# Minibinder variants against a Flavobacteriales flavodoxin-like protein

Target, a flavodoxin-like fold domain-containing protein from Flavobacteriales (possibly one domain of it): MLHSSTLFIAGNPHADTSAFIHDLQPIIRALDIDWMALSDESSGGNFNVPALQEKLSQPTNIVLHFPLYWYSPPALVKHWLDSILTPGWAFPSTTSRLRGKSLILSITTGAPLDSFQPDGANGATLEALLLPLKRTALYCGMNWGGIVASQWNSSDSENAALSTTTKRHSDDLVARITAQG

Starting minibinder, 92 residues: VFSEASTPEEREALYERLRRELLEMVPEGLREVLEDFFDLAAENESAREGGYEFAMQLIRQLNAGRITAEEFRESVRQLRDNALRIQALRRQ

Modelled complex:
Amino acid sequence: MLHSSTLFIAGNPHADTSAFIHDLQPIIRALDIDWMALSDESSGGNFNVPALQEKLSQPTNIVLHFPLYWYSPPALVKHWLDSILTPGWAFPSTTSRLRGKSLILSITTGAPLDSFQPDGANGATLEALLLPLKRTALYCGMNWGGIVASQWNSSDSENAALSTTTKRHSDDLVARITAQG
Amino acid sequence: VFSEASTPEEREALYERLRRELLEMVPEGLREVLEDFFDLAAENESAREGGYEFAMQLIRQLNAGRITAEEFRESVRQLRDNALRIQALRRQ
Repeated sequence: MLHSSTLFIAGNPHADTSAFIHDLQPIIRALDIDWMALSDESSGGNFNVPALQEKLSQPTNIVLHFPLYWYSPPALVKHWLDSILTPGWAFPSTTSRLRGKSLILSITTGAPLDSFQPDGANGATLEALLLPLKRTALYCGMNWGGIVASQWNSSDSENAALSTTTKRHSDDLVARITAQG
Repeated sequence: VFSEASTPEEREALYERLRRELLEMVPEGLREVLEDFFDLAAENESAREGGYEFAMQLIRQLNAGRITAEEFRESVRQLRDNALRIQALRRQ
């Protein structure tokens, strides 16, 4: 791979009102990482599939961000995946246009991260809960870049790009991205 | 490549004005780290707008008392270091 580039995809249903996204976005843009919000890409409940497939074709790394809703991605993210991962484009893995790209998940949780354990309050690891996304990436010929997760709650929503949570999250994202190459 | 309303000359003049105005909005002790950050931002046009947006947001938080001068300095340094890491990856 001669040149590596990254696309950050905000999968929040309401990205325009997310304090975490508001804090993170300037950092991501300043890192020269391309930015896209799925909520901006839907019109009448539909995606422009060819245009989004073209955007996905350019980067070598894809960071898919979403808040964990009911132990899963939000409906918007699932709808996007169902729309964009078409036969002949995303699979089989040998000819997939996603072949060789890395998928990194960027997750926020309402609950403490340590509660995501088999014997914790949430009863499973984030890795276990998000295994379907890992399997999807692998099926499409992608590499799995892992999960960067942060607990986010409304008390941290002071529009601070410097929140301890956002700073740590961005550093962890950069570490994951640089480890892919 | 850029907004339909702006020429390259107008964009450069805008960045020069913003640089002066933003540096005046921080205590003297923070100006060097911010100048170094703007110098880096000028080397990468595609990240420059985002870099200035970051700086404006960070200064707002500093002046609102939400972060300390040390937190400001560390955040600018962290972003600068991470930008260099991403830049190095692209050169491979």

The site is mostly helical. Target Pro26, Ile27, Ala30, Leu31, Leu162, Val174 and Ile177 offer nonpolar surface, while target Arg29, Asp32, Lys167 and Asp171 supply charge. The binder meets it mainly through helices 3 and 4. Below, residues belong to the binder unless marked as the target's.

All structures and binding effects here are computed, and none is measured. Each variant is compared with the reference, the best design so far.

## Leu58 to Phe

Leu58, in helix 3, rests against target Leu162. Phe is expected to weaken binding greatly. No reliable pose emerges, possibly because the rigid ring cannot fit where leucine does.

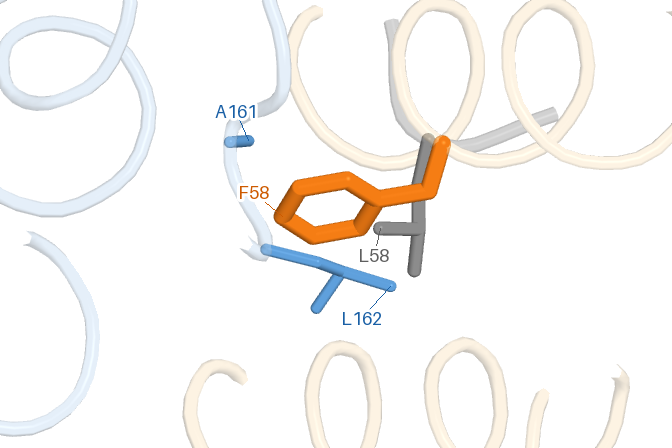
Leu58 to Phe, overlaid on the reference pose near target Ala161 and Leu162, with the old side chain gray, the new one orange and target residues blue. In every panel, a dashed line is a polar contact in that particular model; some don't hold up in repeat predictions, and the text doesn't count them.

## Arg85 to Ser

Arg85, in helix 4, lies against target Val174. In silico, the Ser variant's affinity declines relative to the reference. Serine only grazes target Thr178, the pose shifts, and Leu58 leaves target Leu162. Serine is probably too short to cover the valine.

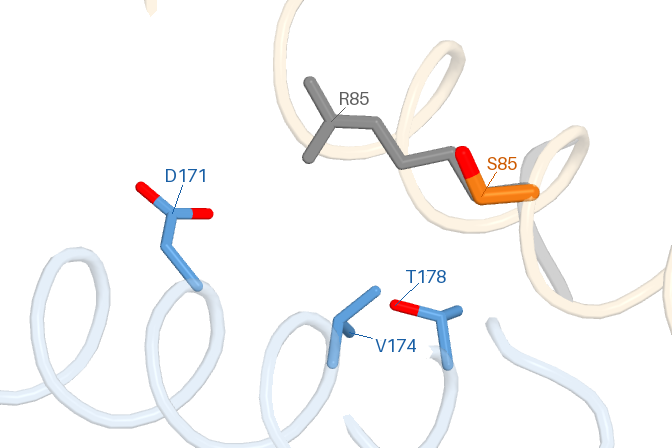
Arg85 to Ser, with target Asp171, Val174 and Thr178.

## Arg85 to Lys

Lysine replaces the same arginine against target Val174. The binder is now predicted to bind much more readily, and this variant becomes the reference. Lys85 keeps the valine contact, while Leu89 loses its packing against target Ser4. These contacts do not explain the gain, though a slimmer cation may fit better near target Asp171.

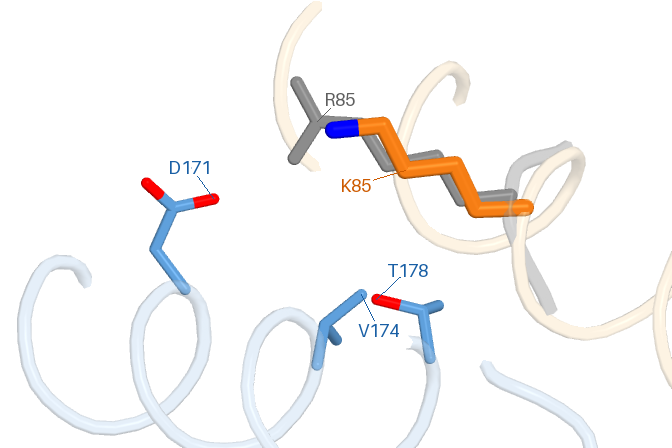
Arg85 to Lys, with target Asp171, Val174 and Thr178.

## Asn82 to Pro

Asn82, in helix 4, hydrogen-bonds to target Asp171 and touches target Val174. Pro is expected to weaken binding sharply. The variant has no dependable pose. Proline cannot donate that hydrogen bond and probably distorts the helix.

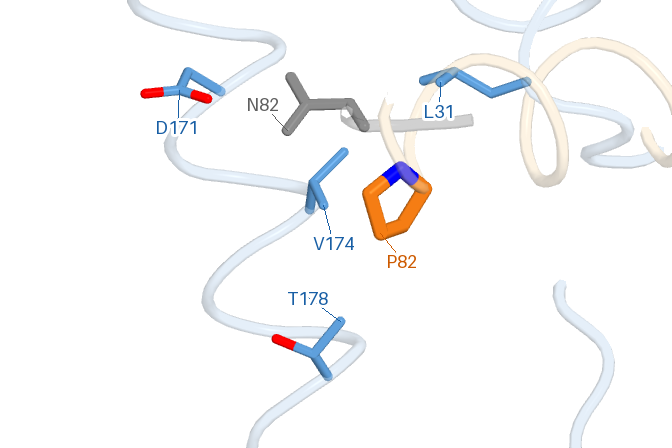
Asn82 to Pro, overlaid on the reference pose near target Leu31, Asp171 and Val174.

## Ala47 to Ile

Ala47, in helix 3, sits against target Ala30 and Asp32. In silico, the Ile variant's affinity falls far below the reference. Isoleucine touches the same two residues, so no lost contact accounts for this. Its branched bulk may strain a close fit.

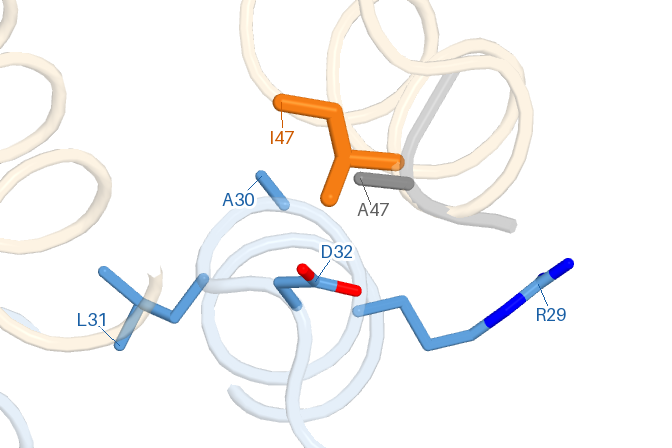
Ala47 to Ile, with target Arg29 through Asp32.

## Ala47 to Asp

Aspartate replaces the same alanine beside target Ala30 and Asp32. The modelled binder now binds far less readily and cannot be placed with confidence. Repulsion from target Asp32 is plausible, and both changes here suggest there is little room beyond a methyl group.

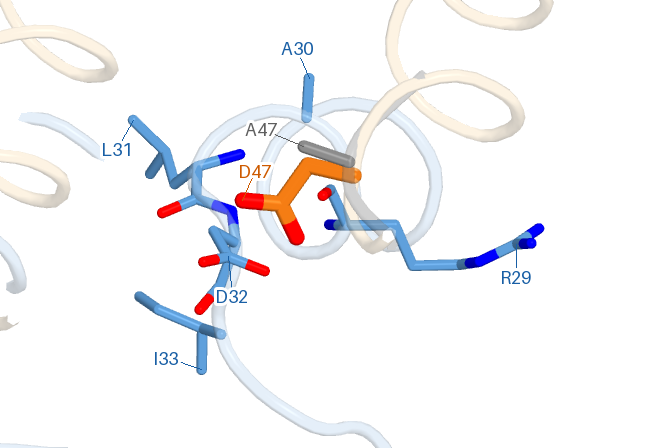
Ala47 to Asp, overlaid on the reference pose near target Arg29 through Ile33.

## Lys85 to Gln

Lys85 lies along target Val174. Gln is expected to weaken binding substantially. Glutamine still reaches the valine, so that contact alone seems insufficient. Taken together, the variants here suggest a need for both reach and positive charge, best met by lysine's shape.

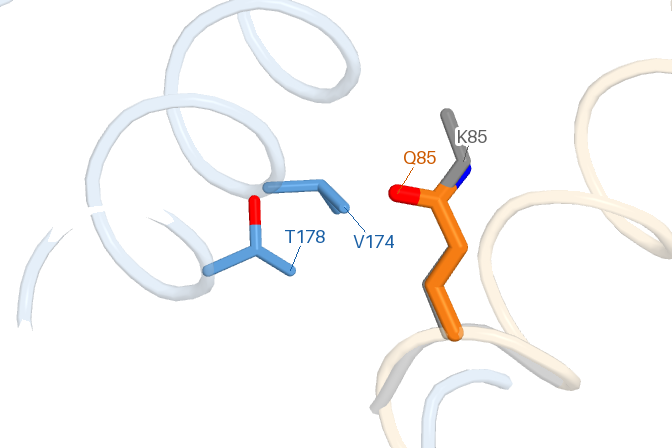
Lys85 to Gln, with target Val174 and Thr178.

## Gly50 to Trp

Gly50, in helix 3, lightly brushes target Pro26, Arg29 and Ala30. Computed affinity for the Trp variant drops steeply, and no convincing pose forms. Glycine probably lets the two helices approach closely, leaving no space for an indole ring.

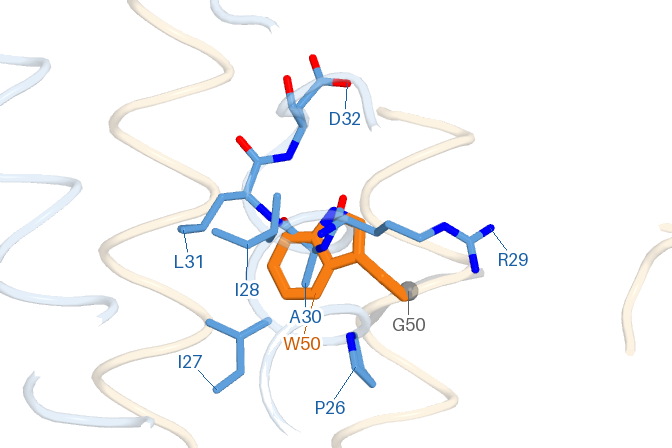
Gly50 to Trp, overlaid on the reference pose near target Pro26 through Asp32.

## Arg90 to Gln

Arg90, in helix 4, forms a salt bridge with target Asp32 and a backbone hydrogen bond to target His3. With Gln, the binder is predicted to bind far less readily. Its placement becomes uncertain, plausibly because a neutral amide cannot replace the charge pair.

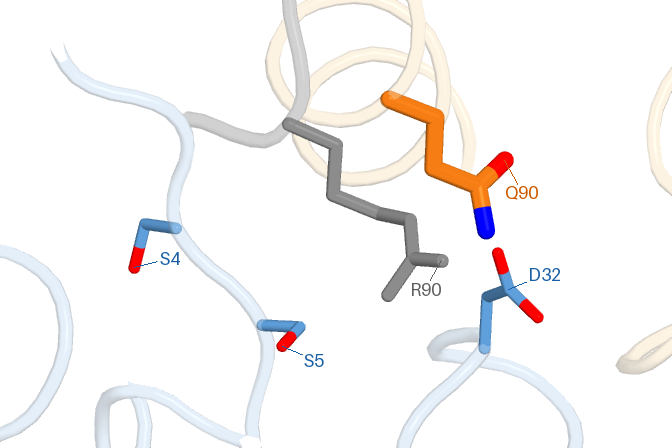
Arg90 to Gln, overlaid on the reference pose near target Ser4, Ser5 and Asp32.

## Gln92 to Trp

Gln92, the last residue, just reaches target Met1. Trp is expected to weaken binding. The ring only skims target Leu2, and Arg90 loses its backbone hydrogen bond to target His3. The added bulk may displace the tail while burying little surface.

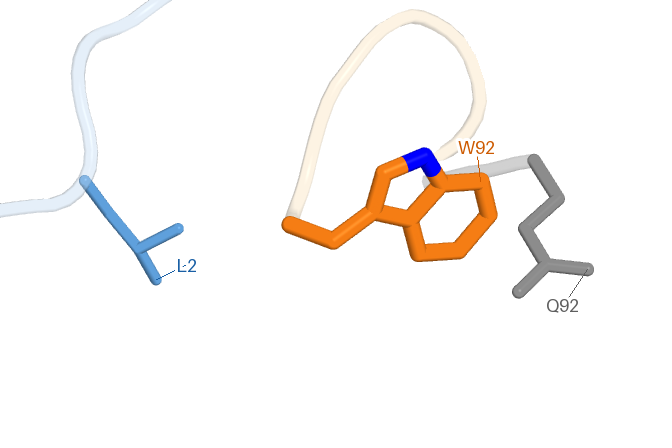
Gln92 to Trp near target Leu2, with the reference binder overlaid on the variant's pose.

## Glu49 to Phe

Glu49, in helix 3, lies against target Arg29 and forms a salt bridge with it. In silico, the Phe variant's affinity is about on par with the reference, which is retained. Phenylalanine makes only glancing contact, and Glu53 also loses its bridge to target Arg29. The contacts leave this tolerance unexplained.

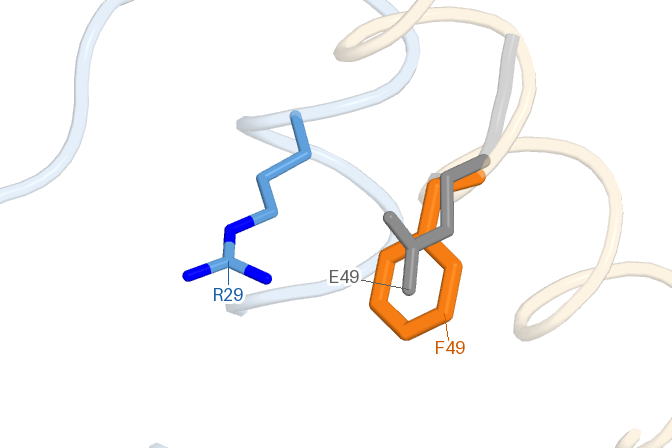
Glu49 to Phe, with target Arg29.

## Ser75 to Asp

Ser75, in helix 4, touches and hydrogen-bonds to target Lys167. With Asp, the binder is predicted to bind more readily, and the change joins Lys85 in the reference. Aspartate keeps the packing and forms a salt bridge with target Lys167, the likely source of the gain. Elsewhere, Ser46 gains a hydrogen bond to target Arg29 and Ile86 meets target Ile33, while Ala47 leaves target Ala30.

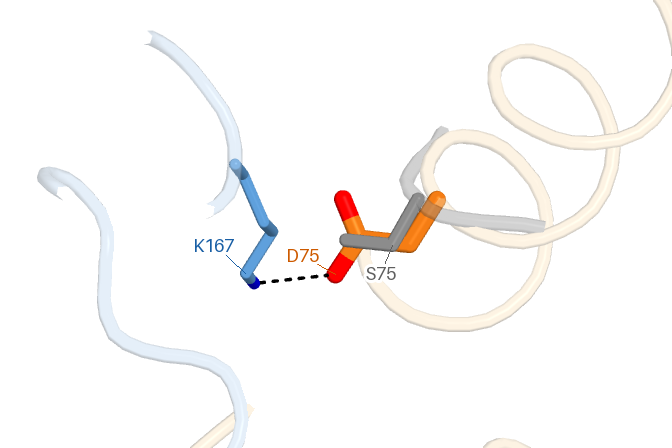
Ser75 to Asp, with target Lys167.

## Arg91 to Met

Arg91, in the tail, grazes target His3. Met is expected to weaken binding. It finds no lasting contact, Ser46 switches from target Arg29 to target Asp32, and Ile86 loses target Ile33. The cost may be indirect, arising from how the binder is seated.

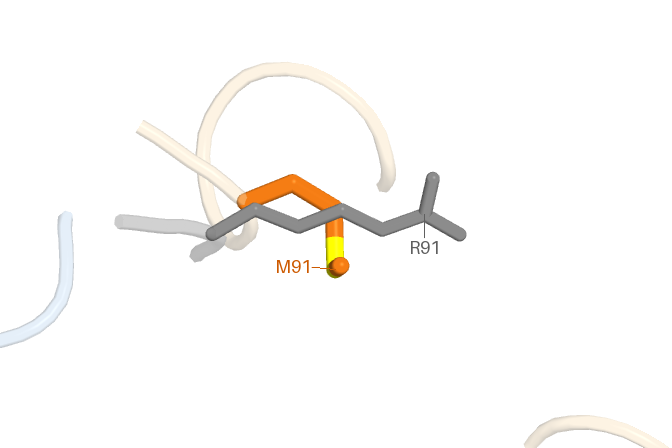
Arg91 to Met, with no target residue close enough to draw.

## Ser46 to Gln

Ser46, in helix 3, hydrogen-bonds to target Arg29. In silico, the Gln variant's affinity declines sharply. Glutamine bonds to target Asp34 instead, and Ala83 loses contact with target Leu31. Reaching the new partner may come at the expense of nonpolar packing.

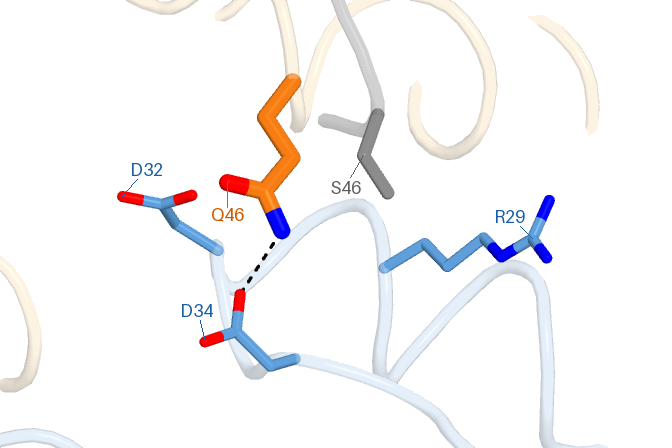
Ser46 to Gln, with target Arg29, Asp32 and Asp34.

## Glu49 to Asp

Glu49 pairs with target Arg29 in the reference. With Asp, the modelled binder binds less readily. The shorter acid scarcely reaches the arginine, Ser46 moves from that residue to target Asp32, and Ile86 loses target Ile33. Since Phe is tolerated without the bridge in the earlier reference, these wider shifts or aspartate's lower helix propensity may matter more than the lost pairing.

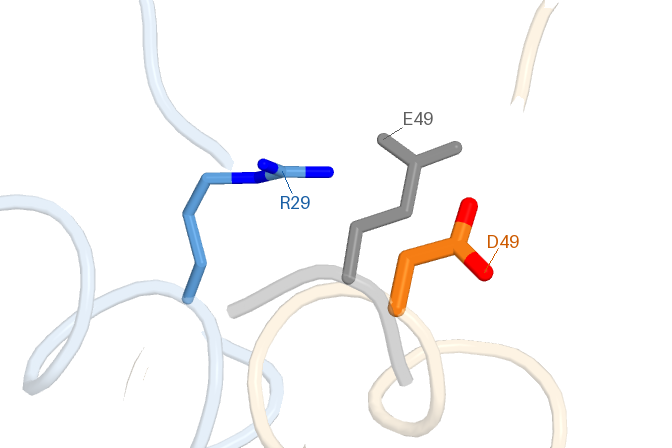
Glu49 to Asp, with target Arg29.

## Leu79 to Pro

Leu79, in helix 4, nestles against target Leu31. Pro is expected to weaken binding severely. No trustworthy pose results. Proline likely both removes hydrophobic contact and disrupts the helix.

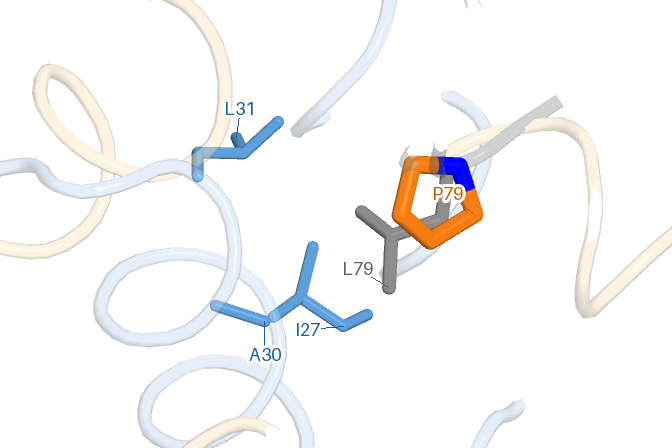
Leu79 to Pro, overlaid on the reference pose near target Ile27, Ala30 and Leu31.

## Arg90 to Phe

Arg90 holds target Asp32 by its charge and target His3 by its backbone. Computed affinity for the Phe variant falls far below the reference. The ring settles against target Ser4 and Ser5, and both original interactions disappear. Ser46 again trades target Arg29 for target Asp32, and Ile86 loses target Ile33. Like Gln, Phe points to a need for positive charge here.

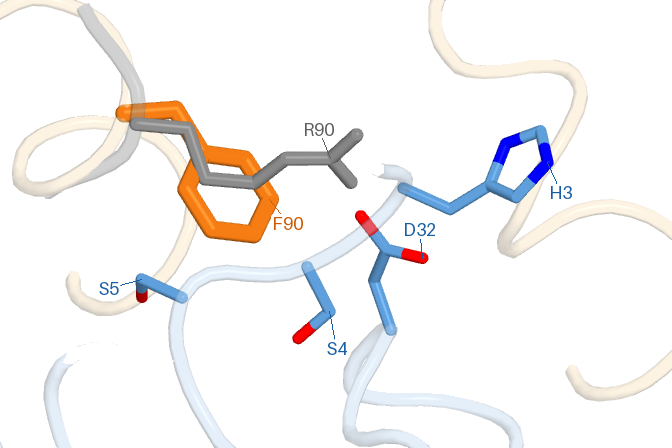
Arg90 to Phe, with target His3, Ser4, Ser5 and Asp32.

## Arg85 to Lys with Ser75 to Asp

The best design carries these two changes. It is predicted to bind far better than the start, with a confidently modelled interface.

Final sequence: VFSEASTPEEREALYERLRRELLEMVPEGLREVLEDFFDLAAENESAREGGYEFAMQLIRQLNAGRITAEEFREDVRQLRDNALKIQALRRQ

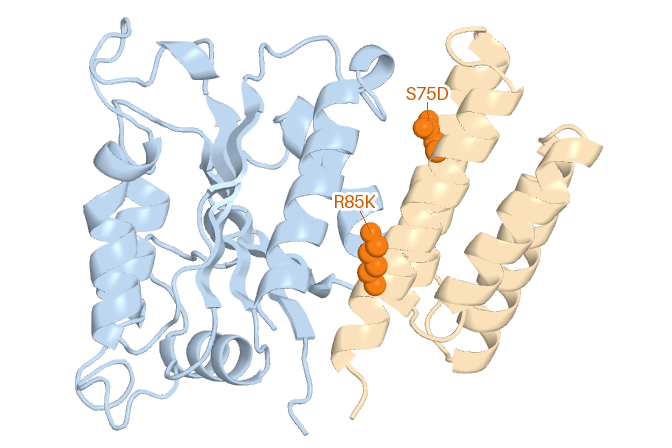
The whole final complex, with the target pale blue, the binder pale orange, and the Asp75 and Lys85 side chains as orange spheres.

## What this target wants

The predictions favor nonpolar packing from two intact helices. In helix 3, Phe54 and Leu58 cover target Leu162, with Phe54 also on target Ile27. In helix 4, Leu79 and Ala83 meet target Leu31, while Ile86 and Leu89 gather around target Ile177. Of these positions, only 58 and 79 are tested by a change.

Around that packing, they favor matched polar groups: Asp75 for target Lys167, Arg90 for target Asp32, Asn82 for target Asp171, and a short Ser46 near target Arg29. Beside target Val174, lysine at 85 outperforms arginine, glutamine and serine. The salt bridge from Glu49 appears more negotiable, although aspartate is a poorer choice there.

The predictions favor keeping Ala47 and Gly50 small. They argue against proline in helix 4, aromatic bulk at 58 or 92, and neutral replacements at 85, 90 or 91.